# Side-chain changes in a nanobody modelled against a Porphyromonas DUF4375 protein

The target was a DUF4375 domain-containing protein from an unclassified Porphyromonas, and the sequence used may represent just one of its domains. The site lay mostly on strands and loops, where many aspartates and glutamates surrounded a few aromatic side chains.

Target sequence: MSTREKQLELITGLFCDLLRESNPNRLQVGLSDLFVQINPTTGEVSLFSDEDELLGSCTIFSWAKGNDSDYQAVVAEALPILREAVAILEQRGWWQHNLFERPFSVELVSQDFETIEELLFLDDDLVKVTTPLLQGLNEDLDKFLADLLGDLK

The binder was a nanobody (VHH) of 120 residues.

Starting sequence: QVKLQQSGGGLVQPGGSLRLSCAASESISSAYLLGWYRQAPGNQRELVATIRSGGRTKYADSVKGRFTISRDNAKNTVYLQMNNLEPGDTAVYYCNLRIALGWTEREEYWGQGTQVTVSS

A model of the two together, with the target as the first chain:
Amino acid sequence: MSTREKQLELITGLFCDLLRESNPNRLQVGLSDLFVQINPTTGEVSLFSDEDELLGSCTIFSWAKGNDSDYQAVVAEALPILREAVAILEQRGWWQHNLFERPFSVELVSQDFETIEELLFLDDDLVKVTTPLLQGLNEDLDKFLADLLGDLK
Amino acid sequence: QVKLQQSGGGLVQPGGSLRLSCAASESISSAYLLGWYRQAPGNQRELVATIRSGGRTKYADSVKGRFTISRDNAKNTVYLQMNNLEPGDTAVYYCNLRIALGWTEREEYWGQGTQVTVSS
Repeated sequence: MSTREKQLELITGLFCDLLRESNPNRLQVGLSDLFVQINPTTGEVSLFSDEDELLGSCTIFSWAKGNDSDYQAVVAEALPILREAVAILEQRGWWQHNLFERPFSVELVSQDFETIEELLFLDDDLVKVTTPLLQGLNEDLDKFLADLLGDLK
Repeated sequence: QVKLQQSGGGLVQPGGSLRLSCAASESISSAYLLGWYRQAPGNQRELVATIRSGGRTKYADSVKGRFTISRDNAKNTVYLQMNNLEPGDTAVYYCNLRIALGWTEREEYWGQGTQVTVSS
């Protein structure tokens, strides 16, 4: 797997853990906003609820640049991966789960929780994904994602 | 350190209205989240409404359509307009303000509480 595919696997897995039945820390209550925050010092990617609860995290070491002045570079590297992960899950109907309460958003946010990019917006019959065109996936990654999404049931 | 001073509240009949205010000792423009919570006797404190720095609001299902949260940055004040009040809205209401100090450091401030009683 390429670096991009490994990062996509980690990020998609981070989202999927929110609903994974085998995860004792899975979502138990409805969620209207999902915030993605990236610490440029550590490479930690964190998911927060609209009530400021940490929902999960993972580390992408190549996104650890060591100081805050490199934040724009981290965003530039991360944003395509985040958009693709959100779009893959949307294409497979994953965001249709009833714990995602409409209007629902997924947003990349700054240190101060200011929106950098809206990655997904759902409102009844409206679906908005900022990166709708999916790039091709190799067969190994497709199998990984299929297995990951199957575990949600 | 931010101080939150609450005002408003009191006794009101069912169907009545109240407006709660929460004035901050410092600018609220740096807060990423402002909110109102309530606690009835014997219950845990529960979310009522939040408003983010970008203006997005969220409401508990039990108050949707009846309550409105708003903010006035010039007065450093957050409001809760409560309409069509019901006895189940009886509680002590607390305002809450949250500030990010860094990527991992957060500070949270609470007002002193304001009693709201809905009774005939």

All structures and outcomes were computed, and none was measured experimentally. Residues are numbered sequentially along each chain, without an antibody numbering scheme. Every change was made in the binder, and each candidate was compared with its parent, the best design up to that point.

Candidate 1. Tyr32 to Trp and Leu33 to Tyr in CDR1, with Gly102 to Asp in CDR3, sent computed binding sharply down. Tyr32 had hydrogen-bonded to target Asp52 and rested against target Phe113, while the other two positions made little or no contact. No reliable complex was predicted afterwards. Added bulk or an extra negative charge near an acidic surface could have been responsible, but the changes could not be separated.

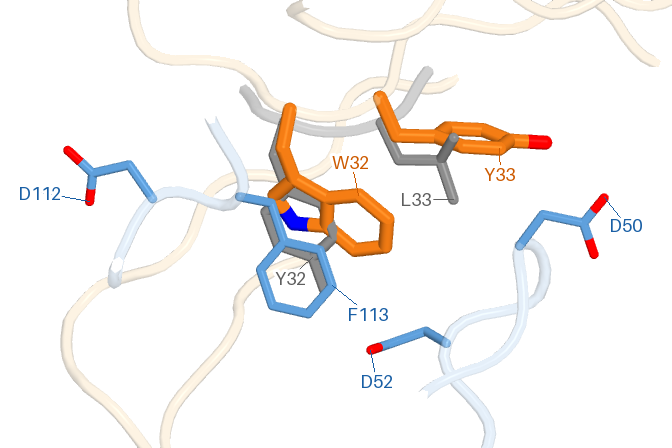
Tyr32 to Trp and Leu33 to Tyr near target Asp50, Asp52, Asp112 and Phe113, with old side chains in gray, new ones in orange and target residues in blue. Throughout, dashed lines are the polar contacts of just the one model drawn; the text counts only contacts that most of the models share.

Candidate 2. With Trp103 to Met in CDR3, computed binding went far down. The tryptophan had lain against target Gln37 through Pro40, Tyr71 and Ser110, and hydrogen-bonded to Asp68 and Gln111. The methionine variant could not be placed with confidence, suggesting that a thin, flexible chain was a poor substitute for a broad ring.

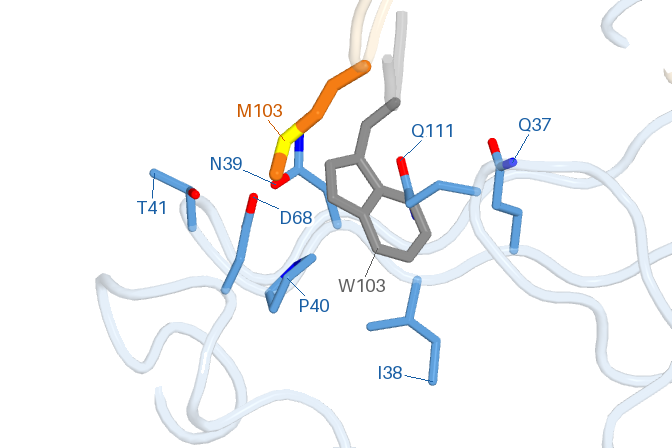
Trp103 to Met beside target Gln37, Ile38, Asn39, Pro40, Asp68 and Gln111.

Candidate 3. Arg52 to Ser in CDR2 also brought computed binding steeply down. Arginine had covered target Phe35 and hydrogen-bonded to the backbone of target Asp50. Serine was probably too short for either role, and the binding arrangement became uncertain.

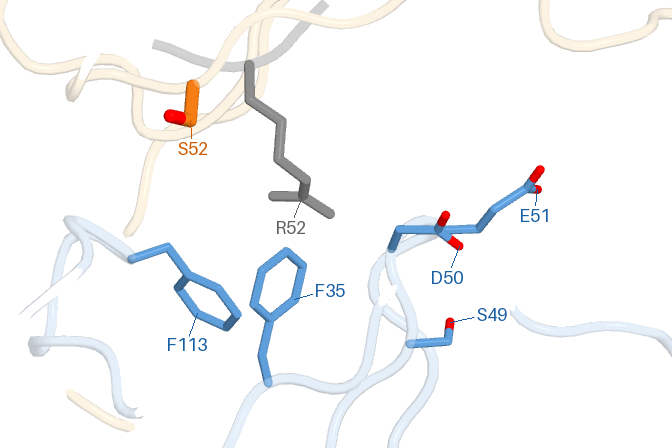
Arg52 to Ser near target Phe35, Asp50 and Phe113.

Candidate 4. After Thr104 to Leu in CDR3, computed binding went down heavily. The threonine had only grazed target Asn39, so its contacts did not explain why the prediction no longer settled on a complex.

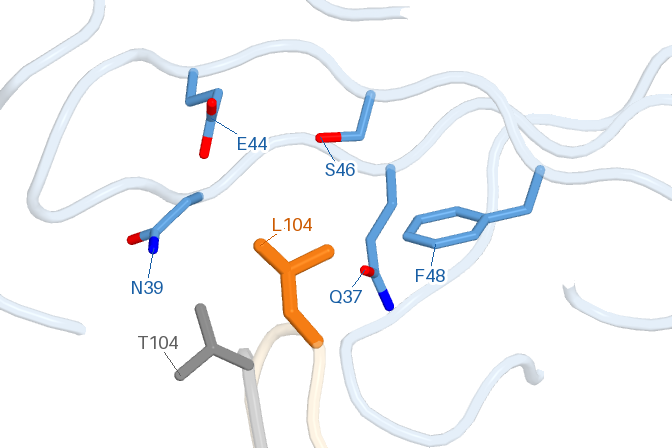
Thr104 to Leu near target Gln37, Asn39 and Phe48.

Candidate 5. Tyr32 to Phe, Lys58 to Arg in CDR2 and Gly102 to Ile together drove computed binding far down. Phenylalanine lacked the hydroxyl available for bonding to target Asp52, arginine reshaped the salt-bridge partner of target Asp50, and isoleucine put bulk into CDR3. No dependable structure emerged, and no single change could be blamed.

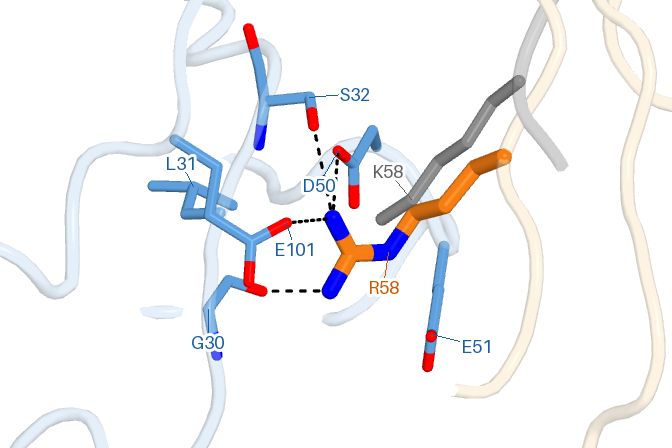
Lys58 to Arg near target Gly30, Asp50 and Glu51.

Candidate 6. Gly102 to Ser alone sent computed binding strongly up. Like glycine, serine only brushed target Gln111, but contacts appeared elsewhere: binder Lys58 with target Glu51, binder Arg98 with target Asp52, and a hydrogen bond from the binder's Trp103 backbone to Gln111. The small side chain may have steadied the loop beside the tryptophan. This candidate became the parent.

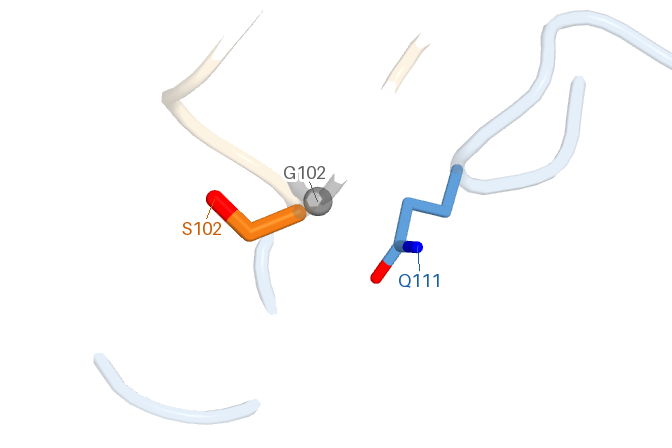
Gly102 to Ser beside target Gln111.

Candidate 7. Computed binding went down when Leu101 in CDR3 was changed to Val. Both residues scarcely reached target Gln111, so the contacts offered no explanation.

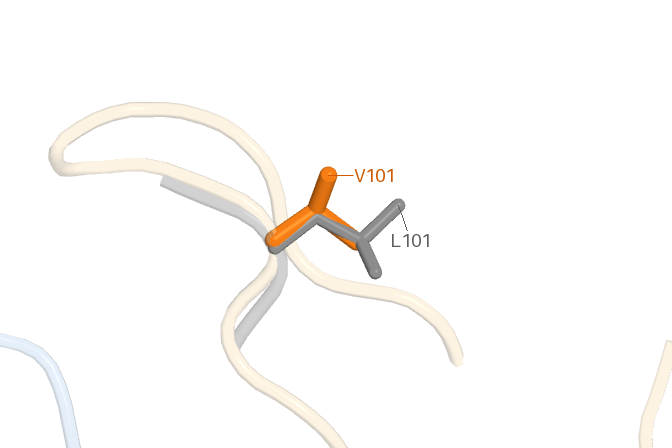
Leu101 to Val, with no target residue close enough to be drawn.

Candidate 8. Ser53 to Lys in CDR2 moved computed binding up. Serine had hardly reached target Glu114, whereas lysine lay along it and formed salt bridges with both Glu114 and Asp112. Binder Tyr32 also gained contact with Asp112. A long, positive side chain appeared well matched to this acidic loop, and the change was carried forward.

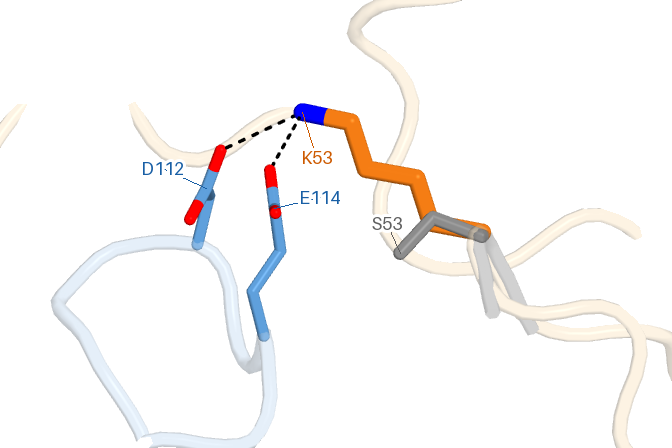
Ser53 to Lys beside target Asp112 and Glu114.

Candidate 9. Tyr32 to Ile took computed binding down. Isoleucine still touched target Asp112 and Phe113 but lost the packing and hydrogen bond with target Asp52. Other contacts shifted both ways, and the binder's Trp103 backbone no longer bonded to target Gln111. The reach and hydroxyl of tyrosine probably both helped.

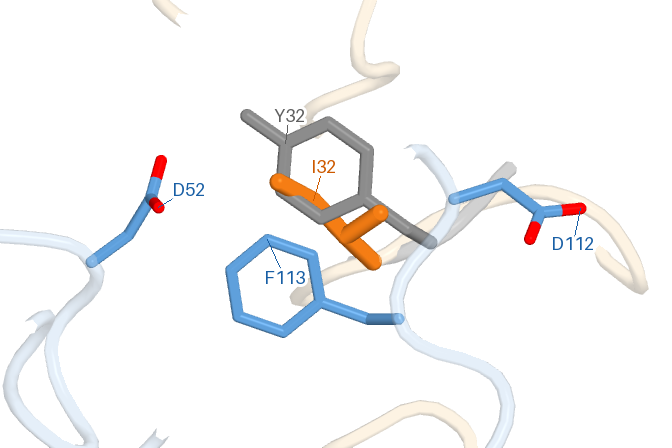
Tyr32 to Ile near target Asp52, Asp112 and Phe113.

Candidate 10. With Lys53 to Phe, computed binding went down sharply. The ring still lay against target Glu114, but both salt bridges disappeared. A bulky, nonpolar group was presumably a poor neighbour for two carboxylates.

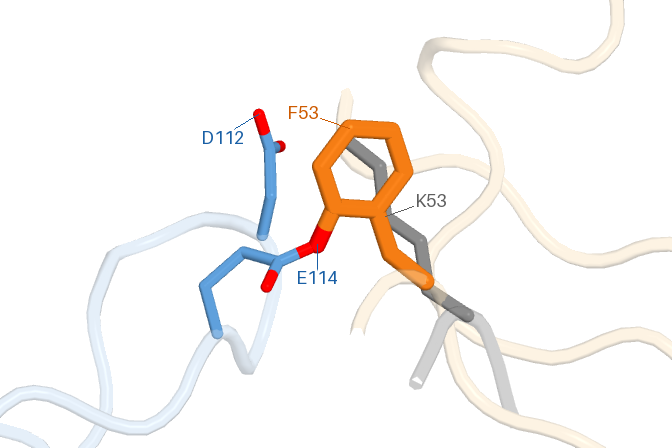
Lys53 to Phe beside target Asp112 and Glu114.

Candidate 11. Lys53 to Thr, combined with Ala100 to Asn and Leu101 to Thr in CDR3, sent computed binding far down. The set removed the charge facing target Asp112 and Glu114 and enlarged an alanine that had sat against target Gln111 and Asp112. The complex could not be modelled reliably, and each change's share was unknown.

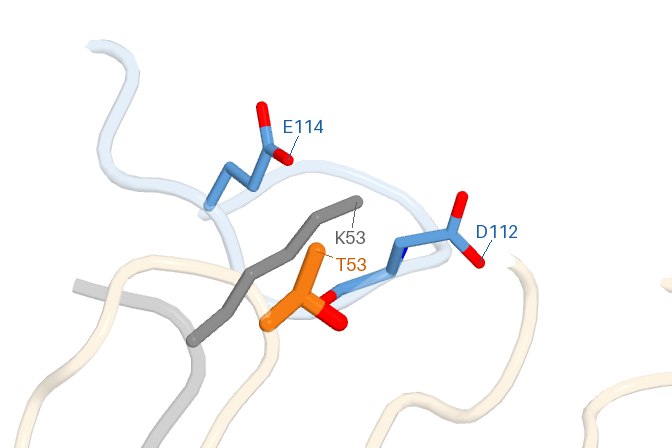
Lys53 to Thr near target Asp112 and Glu114.

Candidate 12. Leu33 to Phe, Arg52 to Leu and Trp103 to Tyr pushed computed binding steeply down. The original residues had touched target Asp52, Phe35 and the patch around Pro40, respectively. With all three areas altered at once, no credible arrangement was found, and the result said little about any one change.

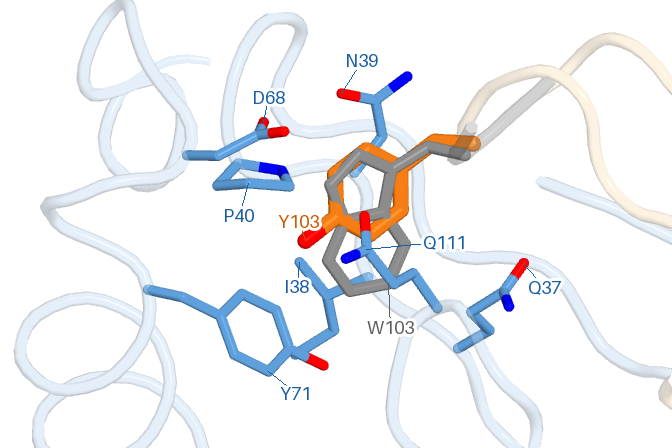
Trp103 to Tyr near target Gln37, Pro40, Asp68, Tyr71 and Gln111.

Candidate 13. Following Arg56 to Met in CDR2, computed binding went down. Arginine had formed salt bridges with target Asp33 and Glu107 and a hydrogen bond with Ser105. Methionine merely rested on target Phe35, which apparently did not make up for the lost polar contacts.

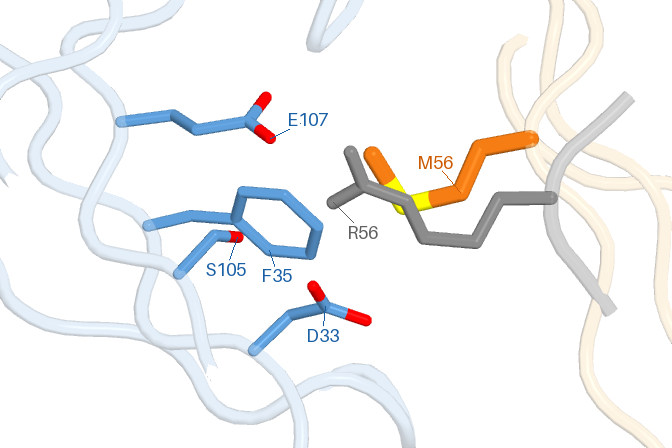
Arg56 to Met near target Asp33, Phe35, Ser105 and Glu107.

Candidate 14. Three CDR2 changes, Thr50 to Asn, Arg52 to Trp and Gly54 to Asn, brought computed binding up. Where threonine had made only marginal contact, Asn50 hydrogen-bonded to the backbone of target Asp50. Trp52 kept arginine's bond to that backbone and extended its packing from target Phe35 to Asp50, Asp52 and Phe113. Asn54, replacing a glycine with no steady contact, bonded to target Glu107, Thr115 and the Phe113 backbone. Binder Arg56 gained a salt bridge with target Glu118, while binder Lys58 lost one with Glu51. Wider aromatic packing and new hydrogen bonds were both plausible contributors, though no change was tested alone. All three passed into the new parent.

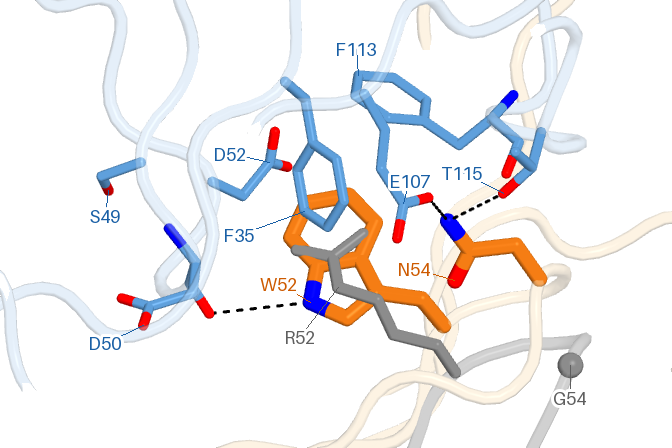
Arg52 to Trp and Gly54 to Asn among target Phe35, Asp50, Asp52, Glu107, Phe113 and Thr115.

Candidate 15. Trp103 to Phe left computed binding about level. Phenylalanine kept most of the packing, including target Gln37 through Pro40 and Tyr71, but lost the hydrogen bonds to Asp68 and Gln111. The backbone of binder Ala100 gained one to Gln111. Set beside the methionine result in an earlier parent, this suggested that an aromatic face mattered more than those bonds. The parent was retained.

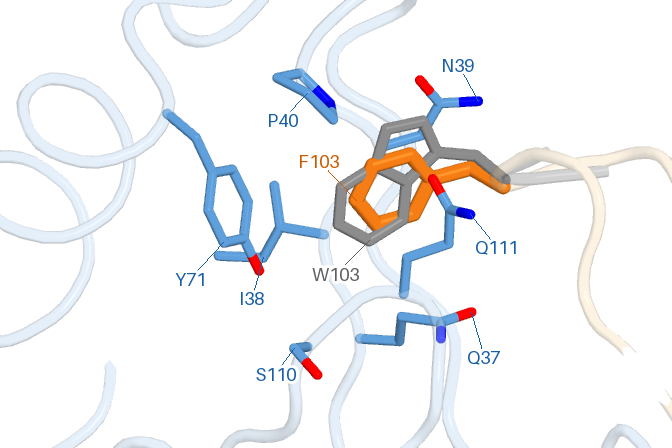
Trp103 to Phe against target Gln37, Ile38, Asn39, Pro40, Tyr71 and Gln111.

Candidate 16. Asn54 to Leu, with Arg98 to Tyr and Leu101 to Ile in CDR3, sent computed binding far down. Leu54 touched target Glu114 but made none of asparagine's hydrogen bonds, and Tyr98 touched target Asp52 without arginine's salt bridge. Position 101 stayed peripheral, and binder Trp52 lost its bond to the target's Asp50 backbone. The combined loss of polar contacts was the likely cause.

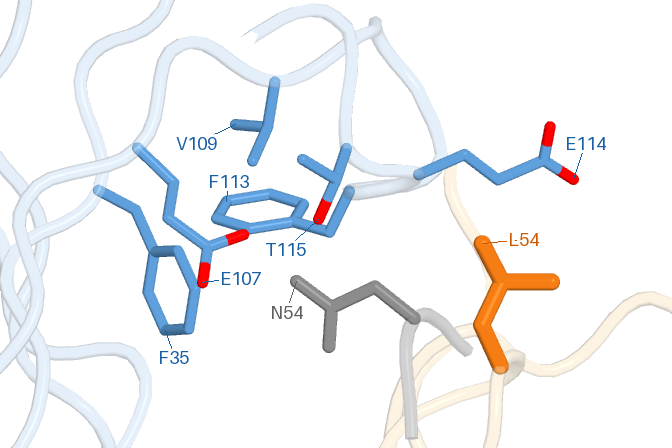
Asn54 to Leu near target Glu107, Phe113, Glu114 and Thr115.

Candidate 17. Computed binding was essentially unchanged by Arg56 to His. Arginine's salt bridges with target Asp33, Glu107 and Glu118 gave way to hydrogen bonds with the first two, and packing against Phe35 persisted. Binder Asn54 lost its bonds to target Glu107 and Thr115. Unlike methionine, histidine still engaged the carboxylates, which may have been sufficient. The parent stayed in place.

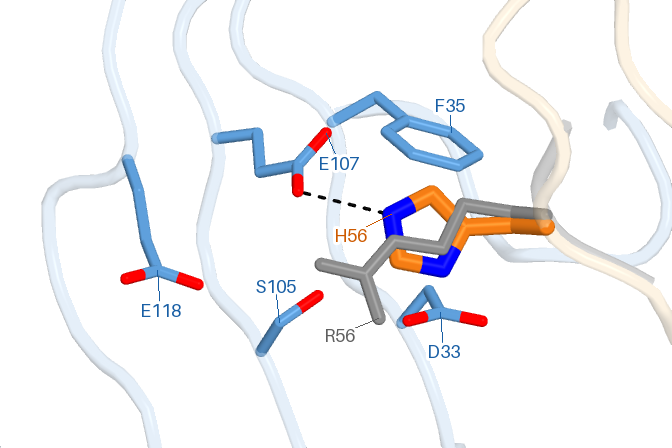
Arg56 to His near target Asp33, Phe35, Glu107 and Glu118.

Candidate 18. Lys53 to Glu moved computed binding down. The salt bridge with target Asp112 was lost, a negative charge now sat close to target Glu114, and binder Asn54 lost contacts with Glu107 and Glu114. Repulsion was a reasonable explanation, although the contacts did not show why phenylalanine had cost more in an earlier parent.

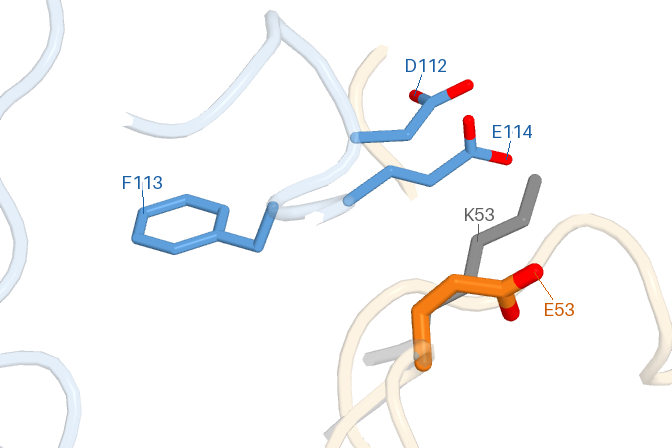
Lys53 to Glu near target Asp112, Phe113 and Glu114.

The best design overall was candidate 14, which carried Thr50 to Asn, Arg52 to Trp, Ser53 to Lys, Gly54 to Asn and Gly102 to Ser. Its interface was predicted with confidence, and its computed binding was far above that of the starting design.

Final sequence: QVKLQQSGGGLVQPGGSLRLSCAASESISSAYLLGWYRQAPGNQRELVANIWKNGRTKYADSVKGRFTISRDNAKNTVYLQMNNLEPGDTAVYYCNLRIALSWTEREEYWGQGTQVTVSS

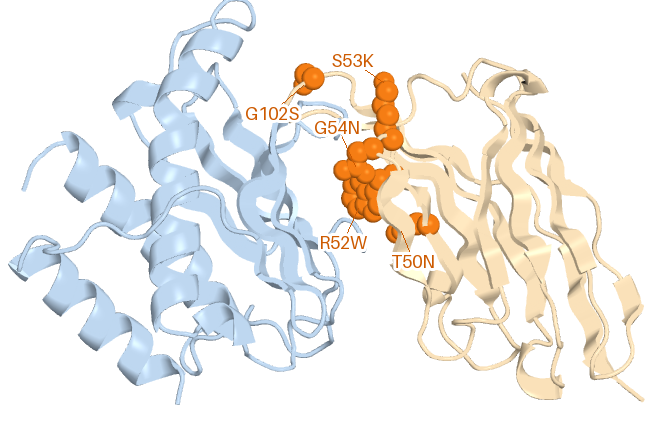
The whole final complex, with the target in pale blue, the binder in pale orange and side chains that differ from the start as orange spheres.

Against this target, the predictions favored large side chains on two patches, surrounded by polar partners for the acidic residues. Binder position 103 did best with Trp or Phe against target Gln37 through Pro40 and Tyr71. Position 52 suited a large residue that covered target Phe35 and bonded to the Asp50 backbone, as Arg and Trp both did.

Around these, the predictions favored binder Lys53 facing target Asp112 and Glu114, Arg or His at 56 facing target Asp33 and Glu107, and Tyr32 bonding to target Asp52. Binder Lys58, Arg98 and Arg106 supplied further salt bridges, and Asn50 and Asn54 added hydrogen bonds, though none was tested singly. In CDR3, Ser102, Leu101 and Thr104 were preferred despite making little contact. The changes to avoid were shrinking position 52 to serine, removing the ring at 103, replacing the carboxylates' polar partners with nonpolar side chains, and placing a negative charge beside target Glu114.